User: An arginine in a loop of my target, Endoribonuclease L-PSP, lies against the VL domain of an antibody Fv, while VH covers the neighbouring helices. How do changes to the Fv affect this interface?

Target: MNSDHQGAGFPKPVGPYSIFREAEGWIFLSGQIGLDPSTGKIVEGGVEAETRRILSNMEGIFLQAGIGWENCLKMTIYLVDMQDFEKVNEVYGRTLREPFPARSTVGVSALPKGARIEMEAIARKPAP

Starting Fv: VH: QVQLVQSGAEVKKPGASVKVSCKAFGYTFTDYSIHWVRQAPGQGLEWVGWINPDIDVSRYAQKFQGRVTMTRDTSISTAYMELSRLRSDDTAVYYCARPSPYYGTAALEYWGQGTMVTVSS VL: DIQMTQSPSSVSASVGDRVTIACQASQSVSSQLNWYQQRPGKAPQLLIYKASSLHSGVPSRFSGSGSGTDFTLTINSLQPEDFATYYCQQSYFSVSTFGGGTKLEIK

Co-folded model of the target and the binder:
Amino acid sequence: MNSDHQGAGFPKPVGPYSIFREAEGWIFLSGQIGLDPSTGKIVEGGVEAETRRILSNMEGIFLQAGIGWENCLKMTIYLVDMQDFEKVNEVYGRTLREPFPARSTVGVSALPKGARIEMEAIARKPAP
Amino acid sequence: QVQLVQSGAEVKKPGASVKVSCKAFGYTFTDYSIHWVRQAPGQGLEWVGWINPDIDVSRYAQKFQGRVTMTRDTSISTAYMELSRLRSDDTAVYYCARPSPYYGTAALEYWGQGTMVTVSS
Amino acid sequence: DIQMTQSPSSVSASVGDRVTIACQASQSVSSQLNWYQQRPGKAPQLLIYKASSLHSGVPSRFSGSGSGTDFTLTINSLQPEDFATYYCQQSYFSVSTFGGGTKLEIK
Repeated sequence: MNSDHQGAGFPKPVGPYSIFREAEGWIFLSGQIGLDPSTGKIVEGGVEAETRRILSNMEGIFLQAGIGWENCLKMTIYLVDMQDFEKVNEVYGRTLREPFPARSTVGVSALPKGARIEMEAIARKPAP
Repeated sequence: QVQLVQSGAEVKKPGASVKVSCKAFGYTFTDYSIHWVRQAPGQGLEWVGWINPDIDVSRYAQKFQGRVTMTRDTSISTAYMELSRLRSDDTAVYYCARPSPYYGTAALEYWGQGTMVTVSS
Repeated sequence: DIQMTQSPSSVSASVGDRVTIACQASQSVSSQLNWYQQRPGKAPQLLIYKASSLHSGVPSRFSGSGSGTDFTLTINSLQPEDFATYYCQQSYFSVSTFGGGTKLEIK
């Protein structure tokens, strides 16, 4: 079977969680790490490659939820090594557009599957 | 140097399909979206859609929904736009374009040379 | 899809004139409004991004302003190379939209 099928472009859940949940127009995304949706493994190339992978996966999730980056209100970034902050910012700023979501960036001791970075988001659909 | 090189001109009959290619040079293809914009002779610019080549996800303007498909082949850094059930008012120059790396924007900085598609009996 | 309305559709002007082109969105696009110049037979070229930021290499006689729904491109002291068609584009929403264009002709 050809693996080039047009899909959602983001990994399926690997455990007991939803990719996103919606209530009353609020959308909460599960934390994303840099998983290649075709292999389920962390992409090679370090924190920059992981950041690009996460942002692409999140874009796919937003599109499935019927929203875009303009609806993202809060982003939380988890880093194993805070020295990676500037590299993450450069990728992040080229991907998102102003006005940027509110953001927290915090250091952690470890992330699933040895990831260097994880992101989660809160978004809101516009009122009907 | 960032460059987008498109396939050559096409002449098609009404009811046929056309597939235009856009090969990217000078950057990592999966790092930026590819947008498609058309311009009928003597007319303005019309946004057709975009593809995120990293995850193979696309959005189209409502006018083209159901007739356009955007795809890509990352092994050769090439994006494609296929338009089906062609009619004479689909005659246009079709451009591919890539966003600028400027912070916090998606403005289209790099443009292909354009591909003329002529639909005539 | 949101609508982008440009006015005027054409304008005749002389070298040295000041020209103002308007672009109106059917709903707020924040500051995600871009301006392009297109000369006959050529692909469009980016002039201004994020409403008011000049693209690298664009002469300072070009300026943009506005936010939300109402935007303006101004060309001060028009030069012969400025006779072209100008387009606005919103890039706030995932489905983008161009304005209808404004053709700037020599008087």

Expert: All structures and binding effects here are computed by a model, not measured. That arginine is the target's Arg97, with numbering sequential along each chain rather than by an antibody scheme. Binder residues carry a VH or VL label. Each mutant is compared with the baseline, the best design up to that point.

User: What happens with aspartate in place of VL Tyr92?

Expert: This CDR-L3 tyrosine rests against the target's Glu70 and Pro99. Predicted affinity falls sharply with the change, and the mutant cannot be placed reliably. Aspartate probably costs the ring's packing surface while bringing a negative charge near Glu70.

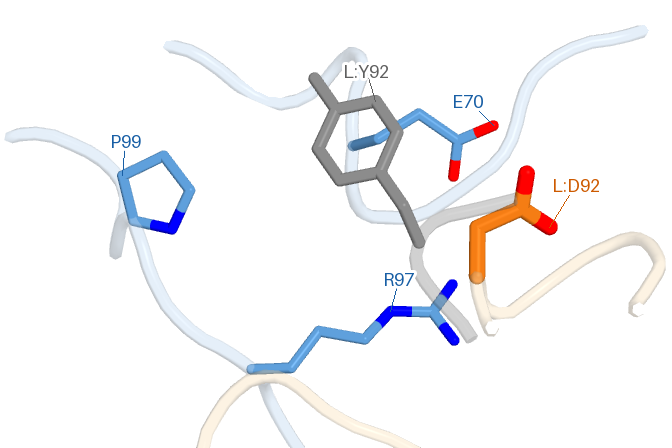
Aspartate (orange) in place of VL Tyr92 (gray), overlaid on the baseline pose, with target Glu70, Arg97 and Pro99 in blue. These views use one predicted model apiece and draw its polar contacts as dashes; the text counts only contacts that most of the models share.

User: And aspartate in place of VH Gly104?

Expert: The glycine, in CDR-H3, hydrogen-bonds backbone to backbone with target Gly93 and Glu98. The mutant is far less likely to bind, by the model, and has no dependable pose. Such a close approach between main chains may leave no room for a side chain.

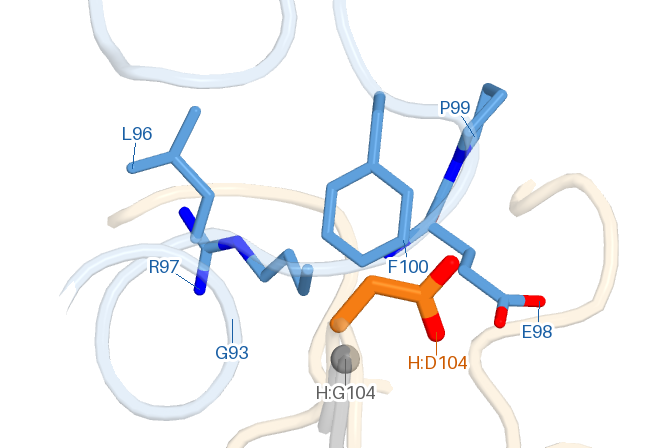
Aspartate in place of VH Gly104, overlaid on the baseline pose beside target Gly93, Glu98 and Phe100.

User: What about aspartate in place of VL Ser91?

Expert: This CDR-L3 serine hydrogen-bonds to target Arg97 through its backbone. The modelled interaction gets weaker, and the mutant's position is uncertain. An acid near an arginine sounds attractive, but the existing bond needs no side chain, and a larger, charged group may fit poorly here.

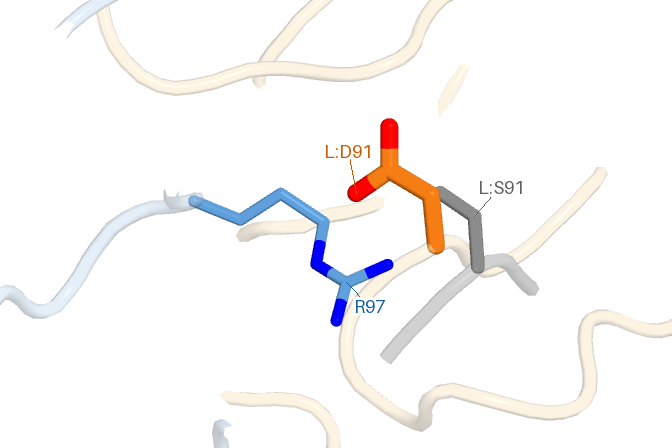
Aspartate in place of VL Ser91, with target Arg97.

User: How does aspartate in place of VL Gln32 fare?

Expert: From CDR-L1, the glutamine lies along target Arg97 and hydrogen-bonds to the backbone of Glu98. The modelled interface deteriorates badly, leaving no trustworthy arrangement. Aspartate is shorter and lacks the amide's hydrogen-bond donor, so it probably cannot keep that link, and Glu98 may repel it.

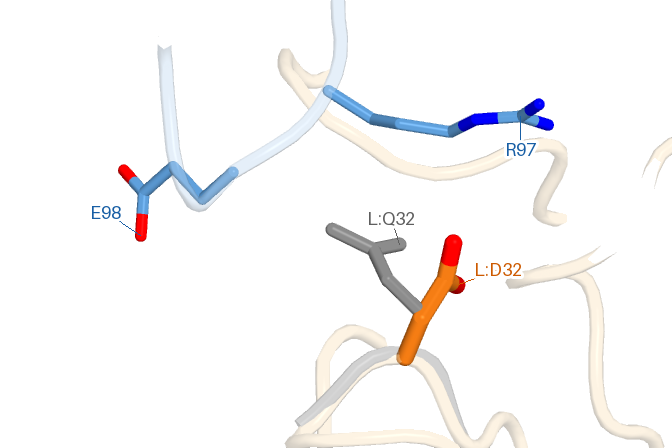
Aspartate in place of VL Gln32, superimposed on the baseline pose with target Arg97 and Glu98.

User: What does arginine in place of VL Phe93 do?

Expert: The phenylalanine, in CDR-L3, leans on target Glu70. With arginine, predicted affinity falls. The model settles on no clear pose, so nothing supports a salt bridge to Glu70. A flat ring may suit this surface better than a flexible, charged chain.

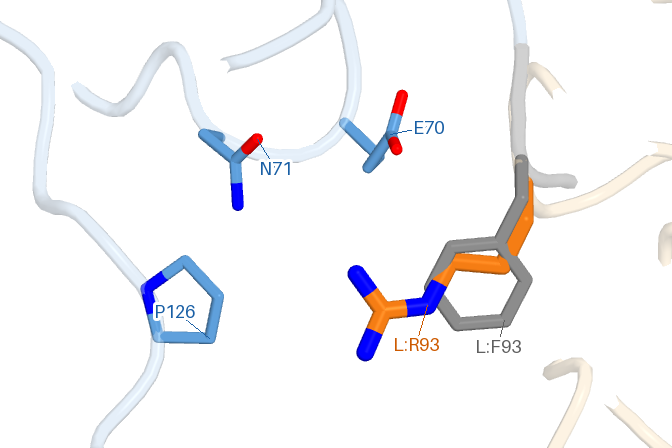
Arginine in place of VL Phe93, near target Glu70, Asn71 and Pro126.

User: Suppose there is tyrosine in place of VH Gly104.

Expert: The glycine's backbone pairs with those of target Gly93 and Glu98. Here the modelled interaction gets much weaker, and no new contacts can be assigned with confidence. Since an aromatic ring fares like an acid, crowding seems a likelier cause than charge.

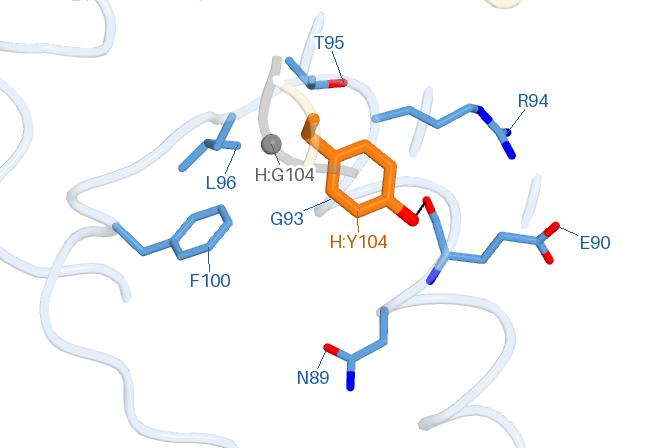
Tyrosine in place of VH Gly104, among target Asn89, Gly93, Arg94 and Phe100.

User: And arginine in place of VL Gln32?

Expert: This removes the amide that sits against target Arg97 and bonds to the Glu98 backbone. Predicted affinity falls steeply, with the docking left unresolved. Arginine can donate hydrogen bonds, but it may be too long, and it would put a positive charge beside Arg97.

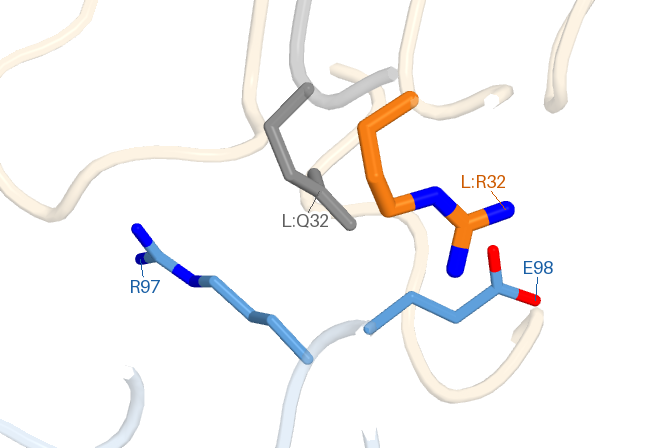
Arginine in place of VL Gln32, beside target Arg97 and Glu98.

User: What about tryptophan in place of VL Gln32?

Expert: The same contacts with target Arg97 and Glu98 are at stake. By the model, this mutant is much less likely to bind, and its placement is unreliable. Tryptophan can stack on arginine, but the acidic, basic and aromatic replacements together suggest that glutamine's particular reach and amide matter.

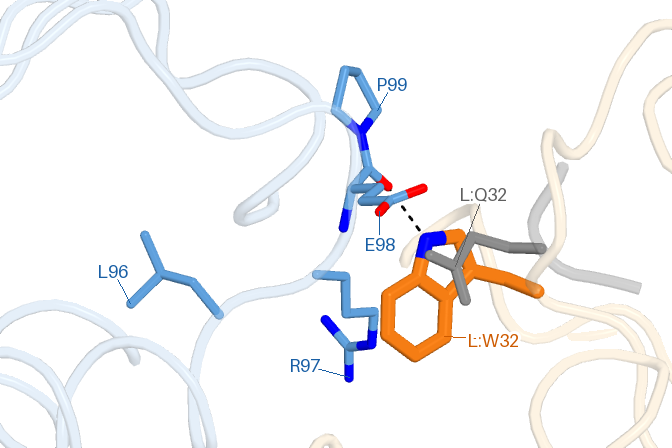
Tryptophan in place of VL Gln32, with target Leu96 through Pro99.

User: How does tyrosine in place of VH Ile55 compare?

Expert: This CDR-H2 isoleucine nestles against target Gly9 and Ser56. The modelled interface deteriorates severely, and no convincing complex emerges. Those small target residues allow a close approach, which a long, rigid ring may obstruct.

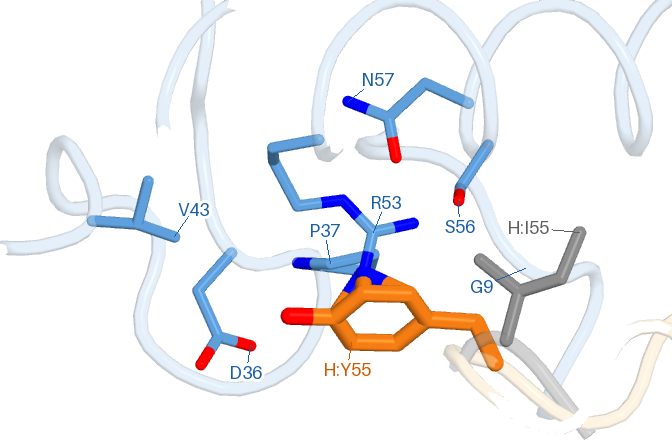
Tyrosine in place of VH Ile55, near target Gly9, Arg53, Ser56 and Asn57.

User: What is the effect of threonine in place of VH Gly104?

Expert: This puts a small, branched side chain where glycine bonds to the main chain of target Gly93 and Glu98. The modelled interaction gets far weaker, and the pose is doubtful. Even threonine appears too large, or its branching may restrict the backbone shape that the loop needs. The starting Fv is still the baseline.

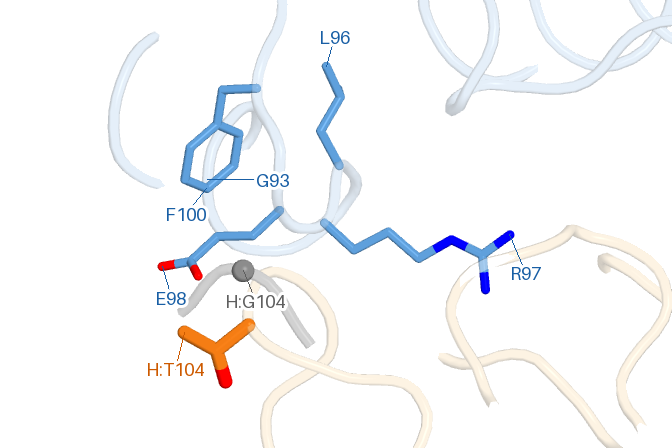
Threonine in place of VH Gly104, with target Gly93, Leu96, Arg97, Glu98 and Phe100.

User: What happens with tyrosine in place of VL Ser30?

Expert: The serine, in CDR-L1, only grazes target Pro99. Predicted affinity rises sharply, and this mutant becomes the baseline. The tyrosine lies against Pro99, and elsewhere the backbone of VL Ser94 gains a hydrogen bond to target Glu70. Aromatic rings pair well with proline, so the gain plausibly comes from covering a surface that serine hardly reaches.

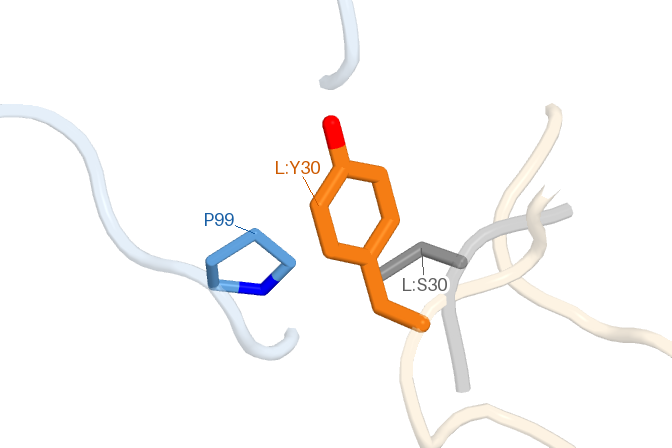
Tyrosine in place of VL Ser30, with target Pro99.

User: And alanine in place of VL Ser91?

Expert: The serine's contact is its backbone hydrogen bond to target Arg97. Predicted affinity is essentially unchanged, so the baseline keeps serine. Alanine makes the same bond, and VH Ala106 now rests against Arg97 as well. The hydroxyl seems dispensable. Taken with the aspartate mutant, this suggests that the position suits a small, neutral residue whose backbone does the work.

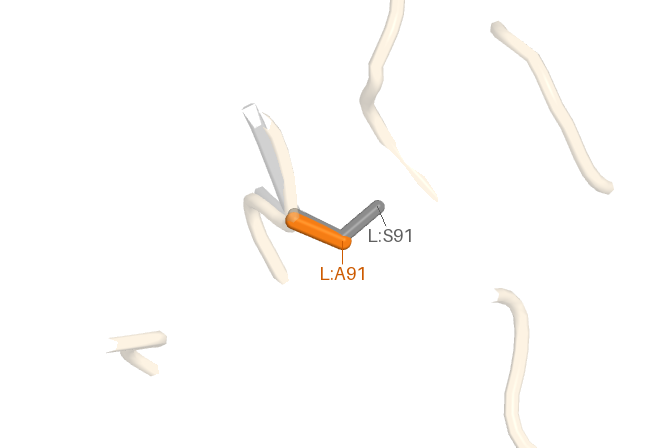
Alanine in place of VL Ser91, with no target residue near enough to be drawn.

User: How does asparagine in place of VH Gly104 fare?

Expert: The glycine still supplies the backbone links to target Gly93 and Glu98. With asparagine the modelled interface deteriorates greatly, and the Fv has no well-defined position. Asparagine can often adopt backbone angles typical of glycine, yet it fares like aspartate, tyrosine and threonine. A lack of space is the simplest explanation for all four.

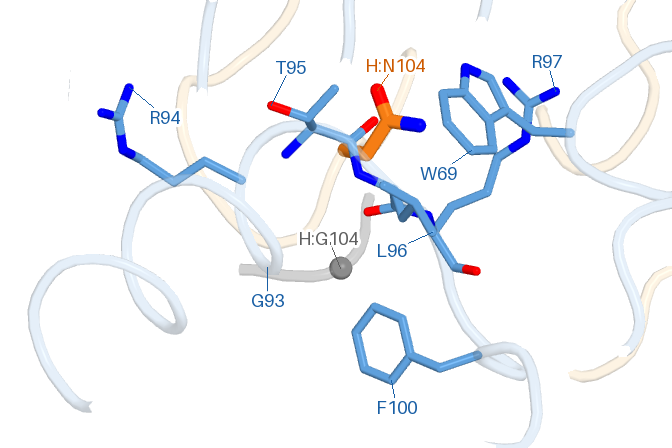
Asparagine in place of VH Gly104, overlaid on the baseline pose near target Trp69, Gly93, Arg97 and Phe100.

User: What does glutamate in place of VH Trp50 do?

Expert: In the baseline, this CDR-H2 tryptophan presses against Glu59, on a target helix. The mutant is more likely to bind, by the model, and the change is carried forward alongside VL Tyr30. The new glutamate sits close to Glu59, where like charges would normally repel, so the local contacts do not explain the result. Elsewhere, VH Tyr103 gains a hydrogen bond to the backbone of target Asn89. Removing the bulky ring may let VH settle differently, but that is conjecture.

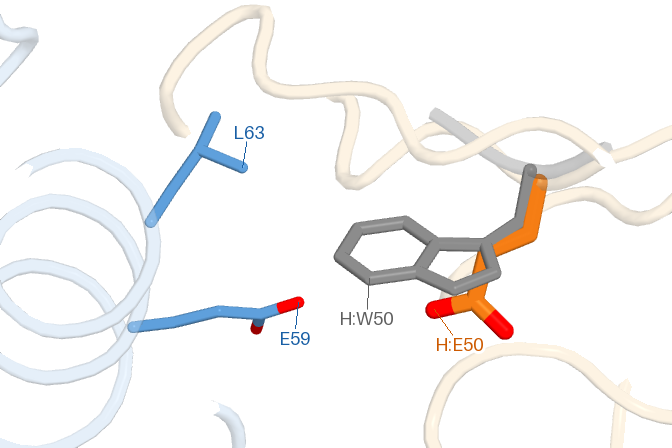
Glutamate in place of VH Trp50, with target Glu59 and Leu63.

User: What about isoleucine in place of VH Arg59?

Expert: This CDR-H2 arginine lies across target Leu63 and hydrogen-bonds to the backbone of target Ile67. Predicted affinity falls, so arginine stays. Isoleucine merely brushes target Glu59, and two nearby contacts also disappear: VH Ile55 with target Glu59, and VH Val57 with target Leu63. Arginine's long stem and polar tip probably do separate jobs, packing and hydrogen bonding, that together hold this loop against the helix. Isoleucine is shorter and has no such tip.

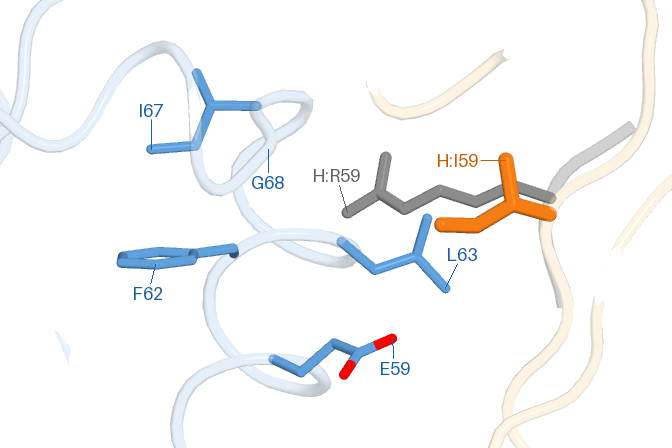
Isoleucine in place of VH Arg59, near target Glu59, Phe62, Leu63 and Ile67.

User: And glutamine in place of VH Ala106?

Expert: The alanine, in CDR-H3, sits against target Arg97. The modelled interaction gets stronger, making this mutant the baseline. Glutamine hydrogen-bonds to the backbones of target Arg94 and Thr95. These lie at the end of a helix, where carbonyl groups often lack partners, so an amide long enough to reach them is a plausible source of the gain.

Other contacts shift too. VH Asp31 adds packing with target Arg52, VH Asn52 bonds to target Ser56, and VL Tyr92 comes against target Arg97, while VH Tyr103 loses its bond to target Asn89.

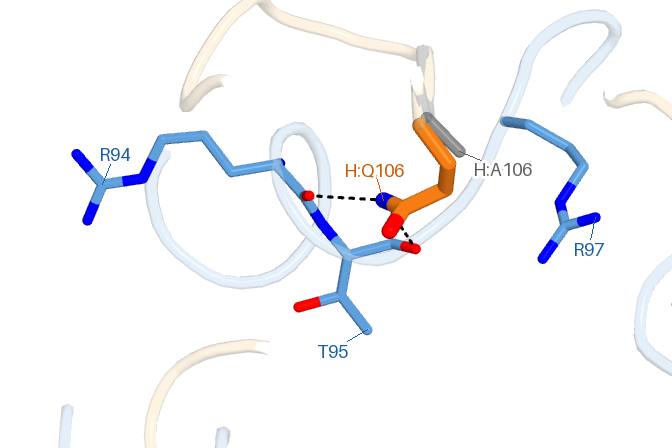
Glutamine in place of VH Ala106, with target Arg94, Thr95 and Arg97.

User: Which design ranks highest overall?

Expert: It is the one combining tyrosine in place of VL Ser30, glutamate in place of VH Trp50 and glutamine in place of VH Ala106. Its predicted affinity is far above that of the starting Fv, and its interface is modelled with confidence.

Best Fv: VH: QVQLVQSGAEVKKPGASVKVSCKAFGYTFTDYSIHWVRQAPGQGLEWVGEINPDIDVSRYAQKFQGRVTMTRDTSISTAYMELSRLRSDDTAVYYCARPSPYYGTQALEYWGQGTMVTVSS VL: DIQMTQSPSSVSASVGDRVTIACQASQSVYSQLNWYQQRPGKAPQLLIYKASSLHSGVPSRFSGSGSGTDFTLTINSLQPEDFATYYCQQSYFSVSTFGGGTKLEIK

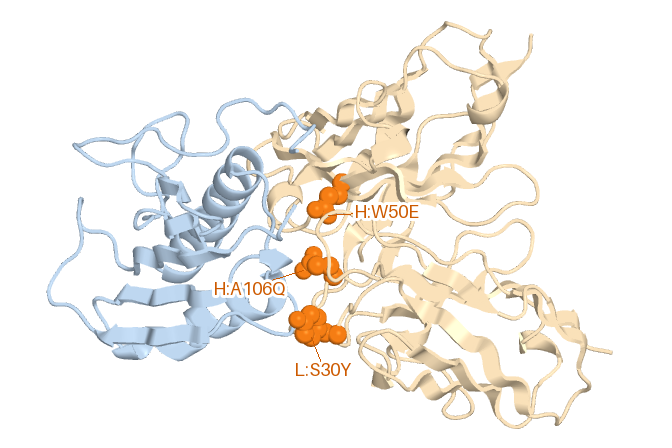
The whole complex, with the target pale blue, the Fv pale orange, and the side chains of VL Tyr30, VH Glu50 and VH Gln106 as orange spheres.

User: So what does this target want from a binder?

Expert: The predictions favor a close fit to the target's Gly93 to Phe100 stretch, much of it through hydrogen bonds to the target backbone. That means glycine at VH position 104, and glutamines at VL position 32 and VH position 106. Around these they favor aromatic rings: VL Tyr30 and Tyr92 on target Pro99, and VL Phe93 on target Glu70. VL position 91 bonds to target Arg97 through its backbone and accepts either serine or alanine.

Along the helix bearing target Ser56 and Leu63, the model prefers a compact aliphatic residue, VH Ile55, and a long hydrogen-bond donor, VH Arg59. It also prefers glutamate to tryptophan at VH position 50, for unclear reasons. Salt bridges join VH Asp31, VH Asp54 and VL Lys50 to target Arg52, Arg53 and Glu98 respectively, though no mutant tests their worth.

The predictions argue against adding a side chain at VH Gly104, replacing VL Gln32, or putting a large ring at VH position 55. They also discourage adding a charge just because an opposite one lies nearby, since every charged replacement around target Arg97 and Glu70 lowers predicted affinity.